# Side-chain swaps in a nanobody against a Cro/C1-type protein

The target was a Cro/C1-type helix-turn-helix DNA-binding protein from Bacteroidales: MEKSEVLKKIGSKISELRESRKMSLQDLCDKCDFEKPNLVRIEKGRNNLTIGTLLKICQGLDIKLVDIVDVE

The starting nanobody, numbered sequentially rather than by an antibody scheme, was: QVQLQESGGGLVQPGGSLTLSCAASGYTFSDYAMGWFRQAPGKENEGVAAISAYYDTTTYADSVKGRFTISRDNAKDTVYLRMNSLKPEDTAIYYCASGLYYTLRRDAYDYWGQGTQVTVSS

Here is the predicted structure of the unmutated complex.
Amino acid sequence: MEKSEVLKKIGSKISELRESRKMSLQDLCDKCDFEKPNLVRIEKGRNNLTIGTLLKICQGLDIKLVDIVDVE
Amino acid sequence: QVQLQESGGGLVQPGGSLTLSCAASGYTFSDYAMGWFRQAPGKENEGVAAISAYYDTTTYADSVKGRFTISRDNAKDTVYLRMNSLKPEDTAIYYCASGLYYTLRRDAYDYWGQGTQVTVSS
């Protein structure tokens, strides 16, 4: 699986999980200490992700890391 | 069937302490965030405290910060609210709630308890 495809799938999963929790982009930004443009790029799969960034998102969404990274 | 049952309410003098418990059943408690809400006579239901499912992350209403502590025990499927330095304005029916997102917003919670009365009066 290509890196750009993985990043798009992870970003889409983050958006899906955020919306299922009725969280705005700003709500997740506040919990992760992110700027909104950065979260937008992450959700669109346009940013490379570190493990540290993934863990912040998991904590903000209150999910396990496997819930984001299981992209087939 | 999901059930949430609060206990530990009662009458207490101003400055006193109480600990509320909420026992959960019928679902995987450890996968859910938990919250405490309260409703005083003539007032709207308000969020008091919430705790995350996985990370022990908590949030509190400004009116209770430093006095109340939410905690959970996943081995007992129970969430607690330890209330110290109680004031007459803390008088309310207290409800526990369960959902996927730890927040003080009522609309994020799927399951609700029956409530327990806390009365702070001298």

The binder's CDR2 loop lay against the target's helical Cys58 and Gln59 and the loop from Asp62 to Lys64. Its CDR3 reached target Arg21, Lys22, Met23, Lys31 and Asp62.

All structures and binding effects here were computed from predicted interfaces, not measured. Each mutant was built from the best design so far, the incumbent, and compared with it.

## Leu54, Ser55 and Thr101

Leucine in place of Tyr54, serine in place of Tyr55 and threonine in place of Tyr101 were predicted to bind far worse. No reliable pose emerged. The first two rings had covered the target around Asp62 and the third its Arg21, Met23 and Lys31, so smaller side chains probably left too little contact.

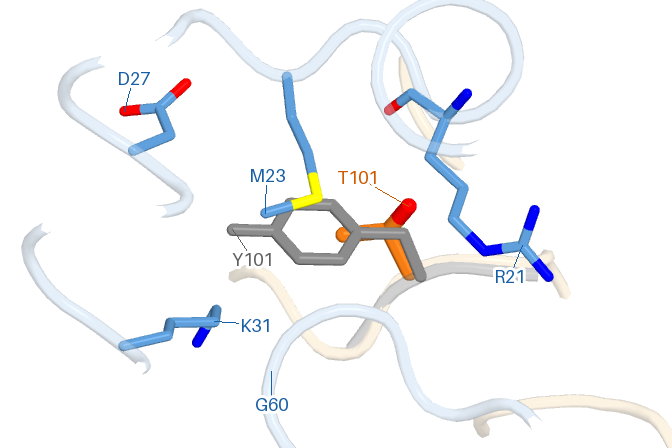
Threonine in place of Tyr101, laid onto the earlier pose near target Arg21, Met23 and Lys31 (old side chain gray, new orange, target blue). The close-ups each come from a single predicted structure, whose polar contacts are dashed; the text follows the consensus of the predictions, so the two can differ.

## Met55 and His101

Methionine in place of Tyr55, with histidine in place of Tyr101, was computed to be unfavorable. The pose became uncertain. Methionine cannot reproduce the hydrogen bond Tyr55 gave to the backbone of target Ile63, which may have contributed.

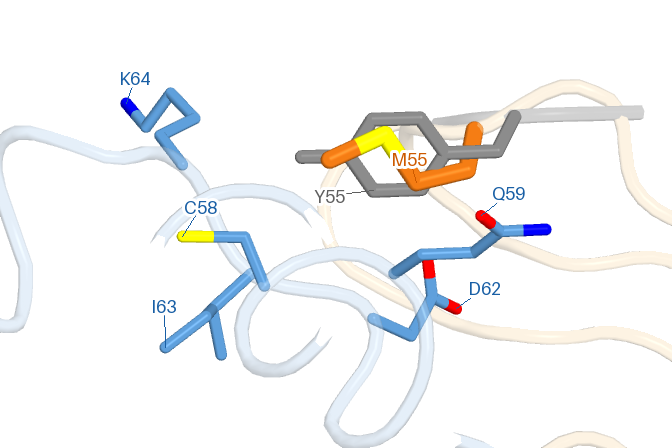
Methionine in place of Tyr55, near target Cys58, Gln59 and Ile63.

## Gln52 and His54

With glutamine in place of Ser52 and histidine in place of Tyr54, the nanobody was predicted to bind worse. Yet His54 kept the tyrosine's contacts, and Gln52 added a hydrogen bond to target Gln59's backbone. The contacts left this result unexplained.

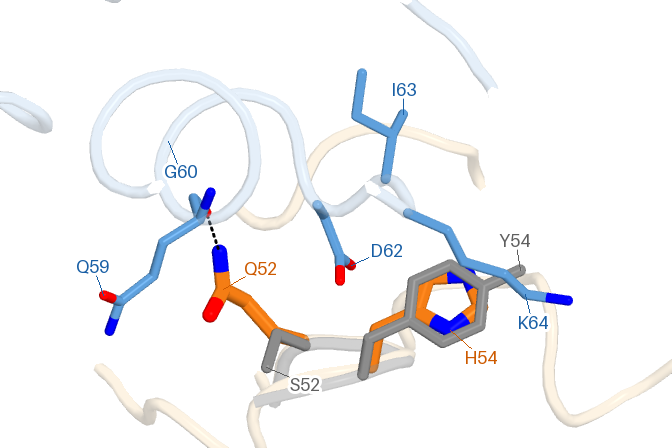
Gln52 and His54, near target Gln59, Asp62 and Lys64.

## Arg100 and Trp102

Arginine in place of Leu100 and tryptophan in place of Tyr102 were computed to be neutral. Arg100 only grazed target Arg21, where leucine had packed, while Trp102 gained a backbone hydrogen bond to target Lys31 and reached its Gln59 and Gly60. Loss and gain may have canceled.

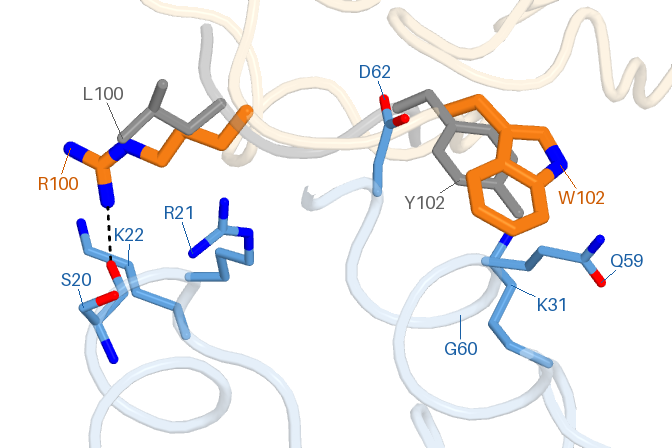
Arg100 and Trp102, near target Arg21, Lys31 and Asp62.

## Tyr100 and Trp101

Tyrosine in place of Leu100, alongside tryptophan in place of Tyr101, left predicted binding about unchanged. Tyr100 still rested on target Arg21. Trp101 added a hydrogen bond to that residue's backbone and touched target Asp27, without net benefit.

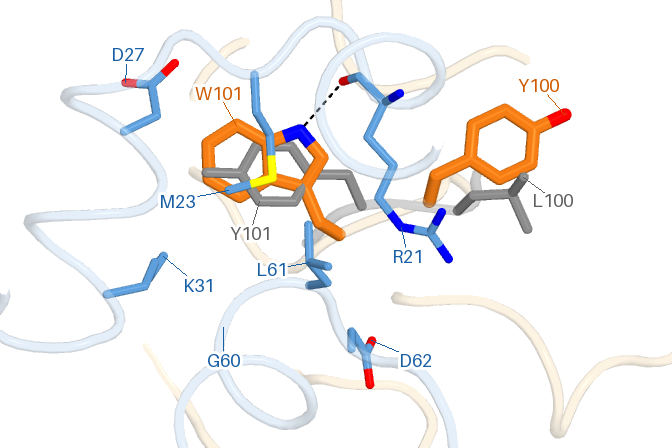
Tyr100 and Trp101, near target Arg21, Met23 and Asp27.

## Ile100 and Arg102

Isoleucine in place of Leu100 and arginine in place of Tyr102 made little computed difference. Isoleucine preserved the packing on target Arg21. Arg102 formed a backbone hydrogen bond to target Lys31, perhaps offset by the two positive charges sitting close together.

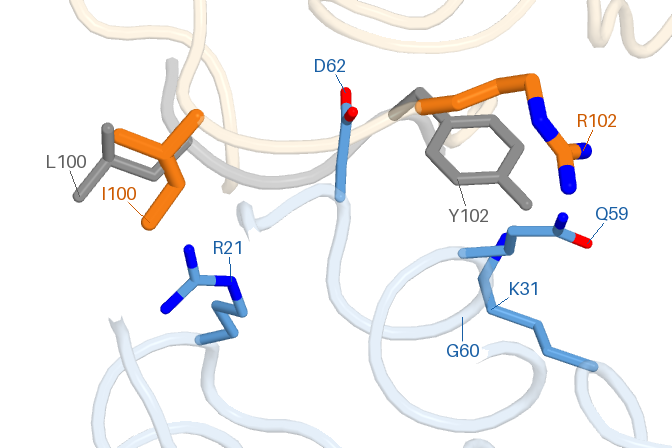
Ile100 and Arg102, near target Arg21 and Lys31.

## Trp54 and Gln105

A mutant with tryptophan in place of Tyr54 and glutamine in place of Arg105 was predicted to bind far worse. It had no dependable pose. Tryptophan may have been too bulky beside target Asp62 to Lys64, or Arg105's hydrogen bond to target Lys22's backbone may have been missed.

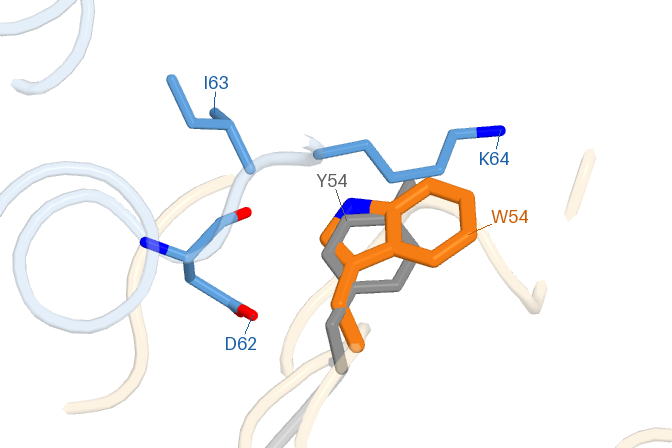
Tryptophan in place of Tyr54, near target Asp62, Ile63 and Lys64.

## Asn52, Val100 and Phe102

Asparagine in place of Ser52, valine in place of Leu100 and phenylalanine in place of Tyr102 were computed to be strongly unfavorable. The complex could not be modeled confidently. The old contacts, with target Asp62, Arg21 and Lys31, did not explain why such modest swaps cost so much.

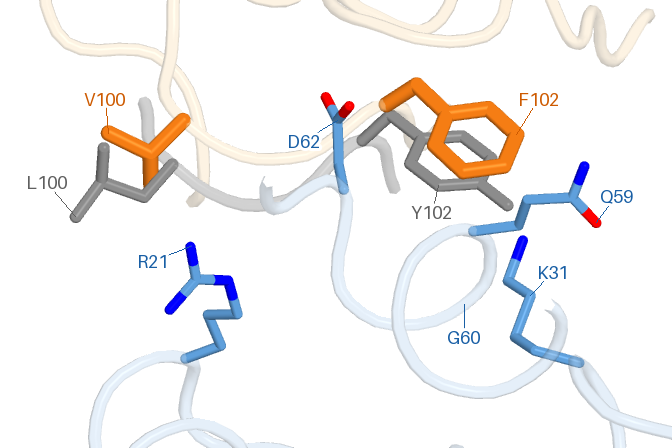
Val100 and Phe102, near target Arg21, Lys31 and Asp62.

## Ser54 and Phe102

Predicted binding was far worse with serine in place of Tyr54 and phenylalanine in place of Tyr102. The pose was unresolved. Serine removed a ring spanning target Asp62 to Lys64, although Phe102, shared with the previous mutant, was also suspect.

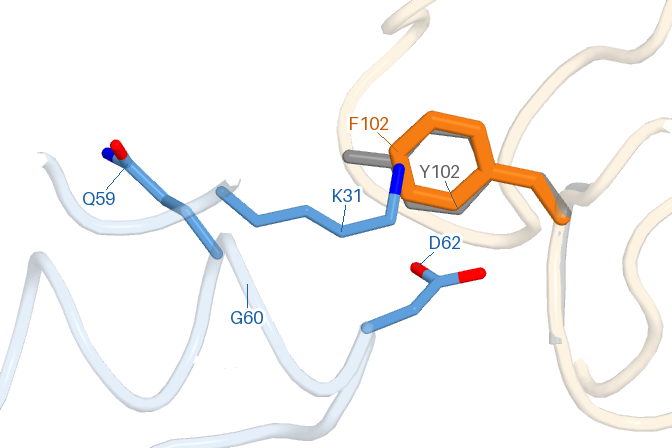
Phe102, laid onto the earlier pose near target Lys31 and Asp62.

## His53 and Glu101

Histidine in place of Ala53, paired with glutamate in place of Tyr101, was computed to be unfavorable. Placement was again doubtful. Histidine may have crowded the backbone hydrogen bond from position 53 to target Asp62, and glutamate, though opposite in charge to target Arg21 and Lys31, lacked a ring to cover them.

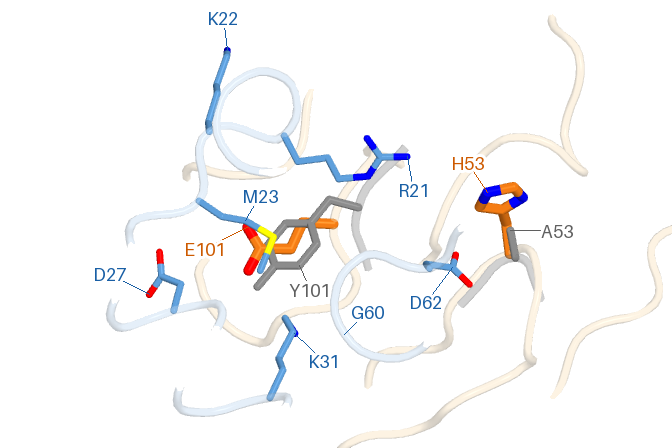
His53 and Glu101, near target Arg21, Lys31 and Asp62.

## Arg57 and Glu59

With arginine in place of Thr57 and glutamate in place of Thr59, the mutant was predicted to bind better and became the incumbent. Neither CDR2 threonine had made steady contact. Arg57 now packed on target Gln59 and Glu59 formed a salt bridge with target Lys31, plausibly extending the interface without sacrificing a ring. In this design, Arg105 paired with target Asp27, and Tyr102's backbone hydrogen-bonded to target Lys31.

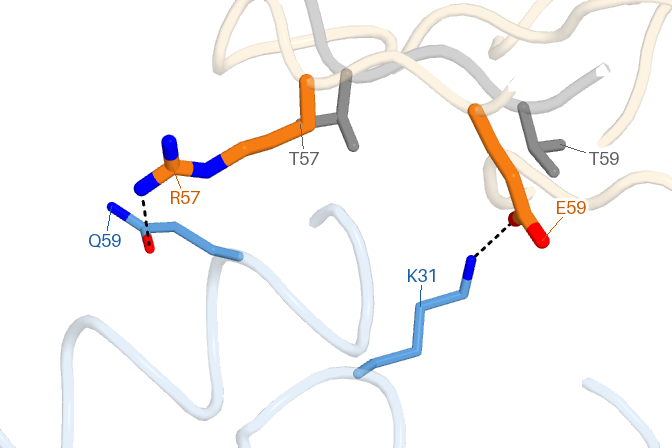
Arg57 and Glu59, near target Gln59 and Lys31.

## Tyr33, Asn55 and Gln102

Tyrosine in place of Ala33, asparagine in place of Tyr55 and glutamine in place of Tyr102 were predicted to bind far worse. No convincing pose remained. Two contacting rings were gone, and a bulky one had entered CDR1 where alanine just brushed target Asp62; any of these could have mattered.

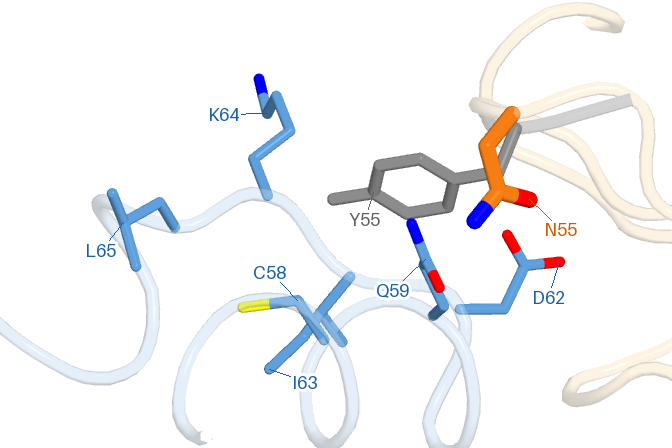
Asn55, laid onto the earlier pose near target Cys58, Gln59 and Ile63.

## Ser55, Asp59 and His102

The combination of serine in place of Tyr55, aspartate in place of Glu59 and histidine in place of Tyr102 was computed to be very unfavorable. Its pose was unreliable. Serine probably could not fill Tyr55's site, and the shorter aspartate may have fallen short of target Lys31.

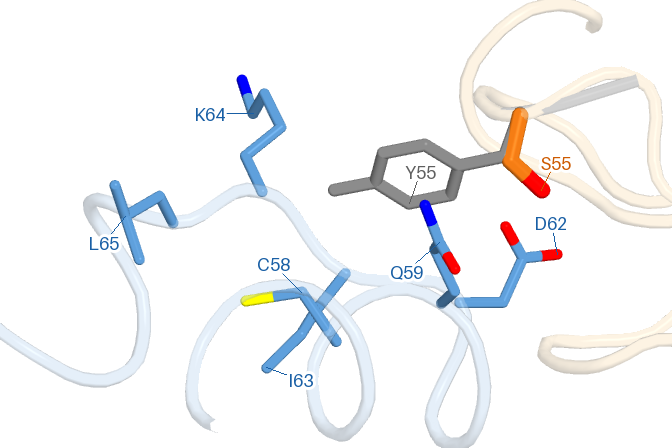
Ser55, laid onto the earlier pose near target Cys58, Asp62 and Ile63.

## Phe101 and Gln105

Phenylalanine in place of Tyr101 and glutamine in place of Arg105 were predicted to bind worse. Phe101 kept the old packing and reached target Leu61 and Asp62. However, neutral Gln105 lost the salt bridge to target Asp27, and Tyr102 shifted from target Lys31 to Asp62. Those losses likely outweighed the extra packing.

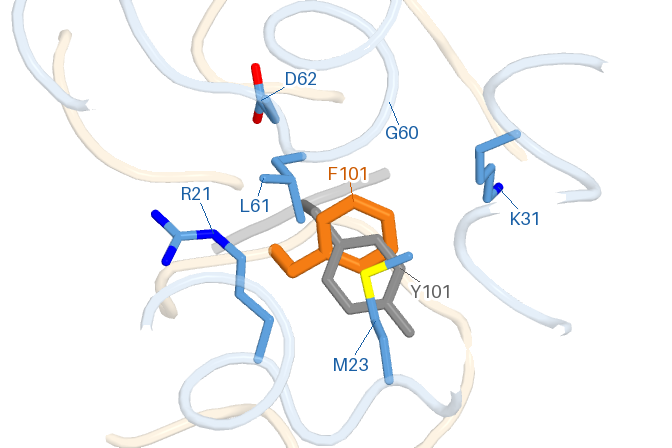
Phe101, near target Arg21, Met23, Lys31 and Leu61.

## Phe54, Lys57 and Trp101

Together, phenylalanine in place of Tyr54, lysine in place of Arg57 and tryptophan in place of Tyr101 were computed to be favorable, and all three were carried forward. Phe54 kept the tyrosine's contacts, suggesting the hydroxyl was dispensable, while Lys57 only skimmed target Gln59. Trp101 again hydrogen-bonded to target Arg21's backbone and reached its Asp27. Having appeared in a neutral mutant too, it could not take sole credit.

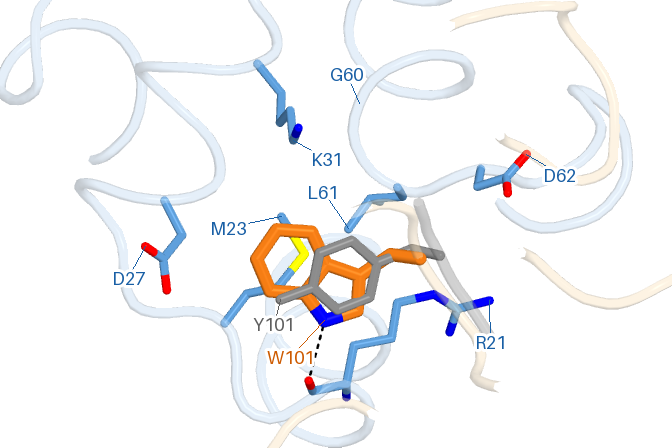
Trp101, near target Arg21, Met23, Asp27 and Lys31.

## Thr55 and Phe100

Threonine in place of Tyr55, with phenylalanine in place of Leu100, was predicted to bind far worse. The pose could not be trusted. Since a ring at position 100 had been tolerated earlier, losing Tyr55's packing and its bond to target Ile63 seemed the likelier cause.

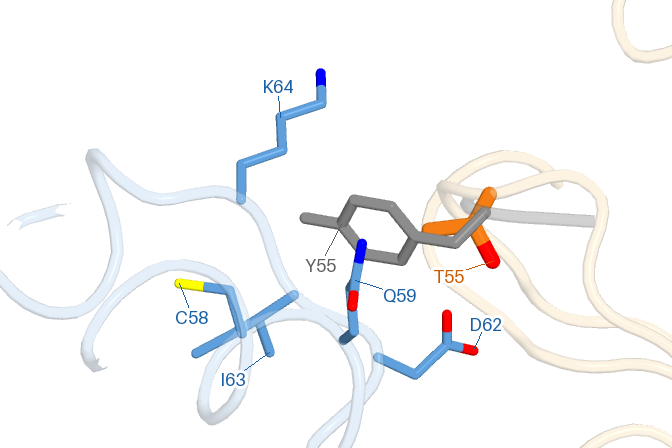
Thr55, near target Cys58, Gln59 and Ile63.

## Asn31 and Leu102

A mutant carrying asparagine in place of Asp31 and leucine in place of Tyr102 was predicted to bind better, making it the incumbent. Binder position 31, in CDR1, made no steady contact either way. Leu102 stopped packing on target Lys31 but kept the backbone hydrogen bond. Lys57 now packed on target Gln59, and Leu100's backbone bonded to target Arg21, suggesting the loops had settled more snugly.

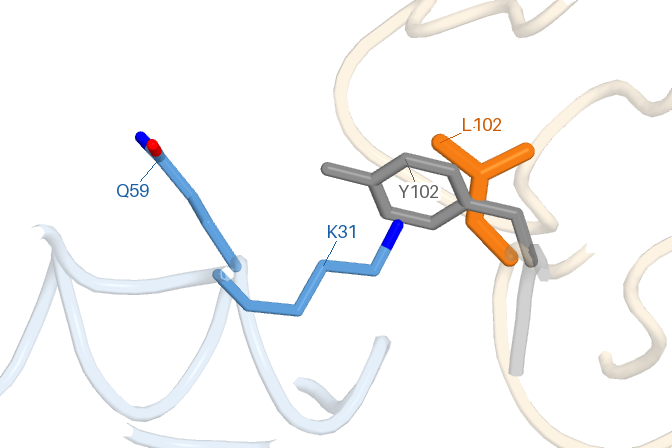
Leu102, near target Lys31 and Gln59.

## Ala100 and Val109

Alanine in place of Leu100 and valine in place of Tyr109 were computed to be unfavorable. Ala100 retained both contacts with target Arg21, and position 109 made no steady contact before or after. The contacts offered no explanation, though smaller side chains might have supported CDR3 less well.

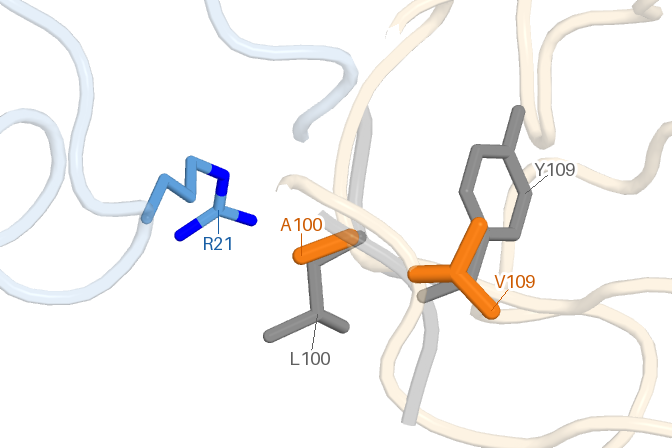
Ala100 and Val109, with target Arg21.

## What this target wants from a binder

The best design carried Asn31, Phe54, Lys57, Glu59, Trp101 and Leu102. It had a confidently modeled interface and was predicted to bind far better than the start: QVQLQESGGGLVQPGGSLTLSCAASGYTFSNYAMGWFRQAPGKENEGVAAISAFYDKTEYADSVKGRFTISRDNAKDTVYLRMNSLKPEDTAIYYCASGLWLTLRRDAYDYWGQGTQVTVSS

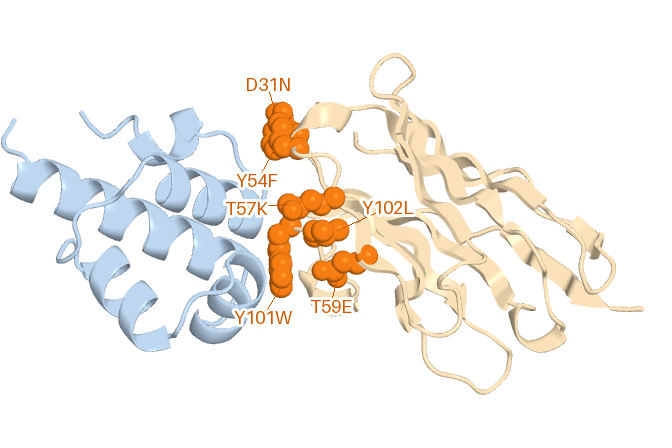
The final complex, with the target pale blue, the binder pale orange and the changed side chains as orange spheres.

In CDR2, the predictions favored a small Ala53 and phenylalanine or tyrosine at 54, both bonding through their backbones to target Asp62. They also favored keeping Tyr55 against target Cys58, Gln59 and Ile63. Lysine or arginine at 57 reached target Gln59, and glutamate at 59 met target Lys31.

In CDR3, they favored leucine or a similarly substantial side chain at 100 against target Arg21, a large aromatic at 101 across target Arg21, Met23, Asp27 and Lys31, and Arg105 opposite target Asp27. Position 102 accepted leucine, tyrosine, tryptophan or arginine, each able to bond through its backbone to target Lys31.

The predictions argued against replacing Tyr55, removing Arg105's charge, putting small or polar residues at 54 or 101, and using tryptophan at 54 or phenylalanine at 102. Because every mutant combined swaps, these preferences remained inferences.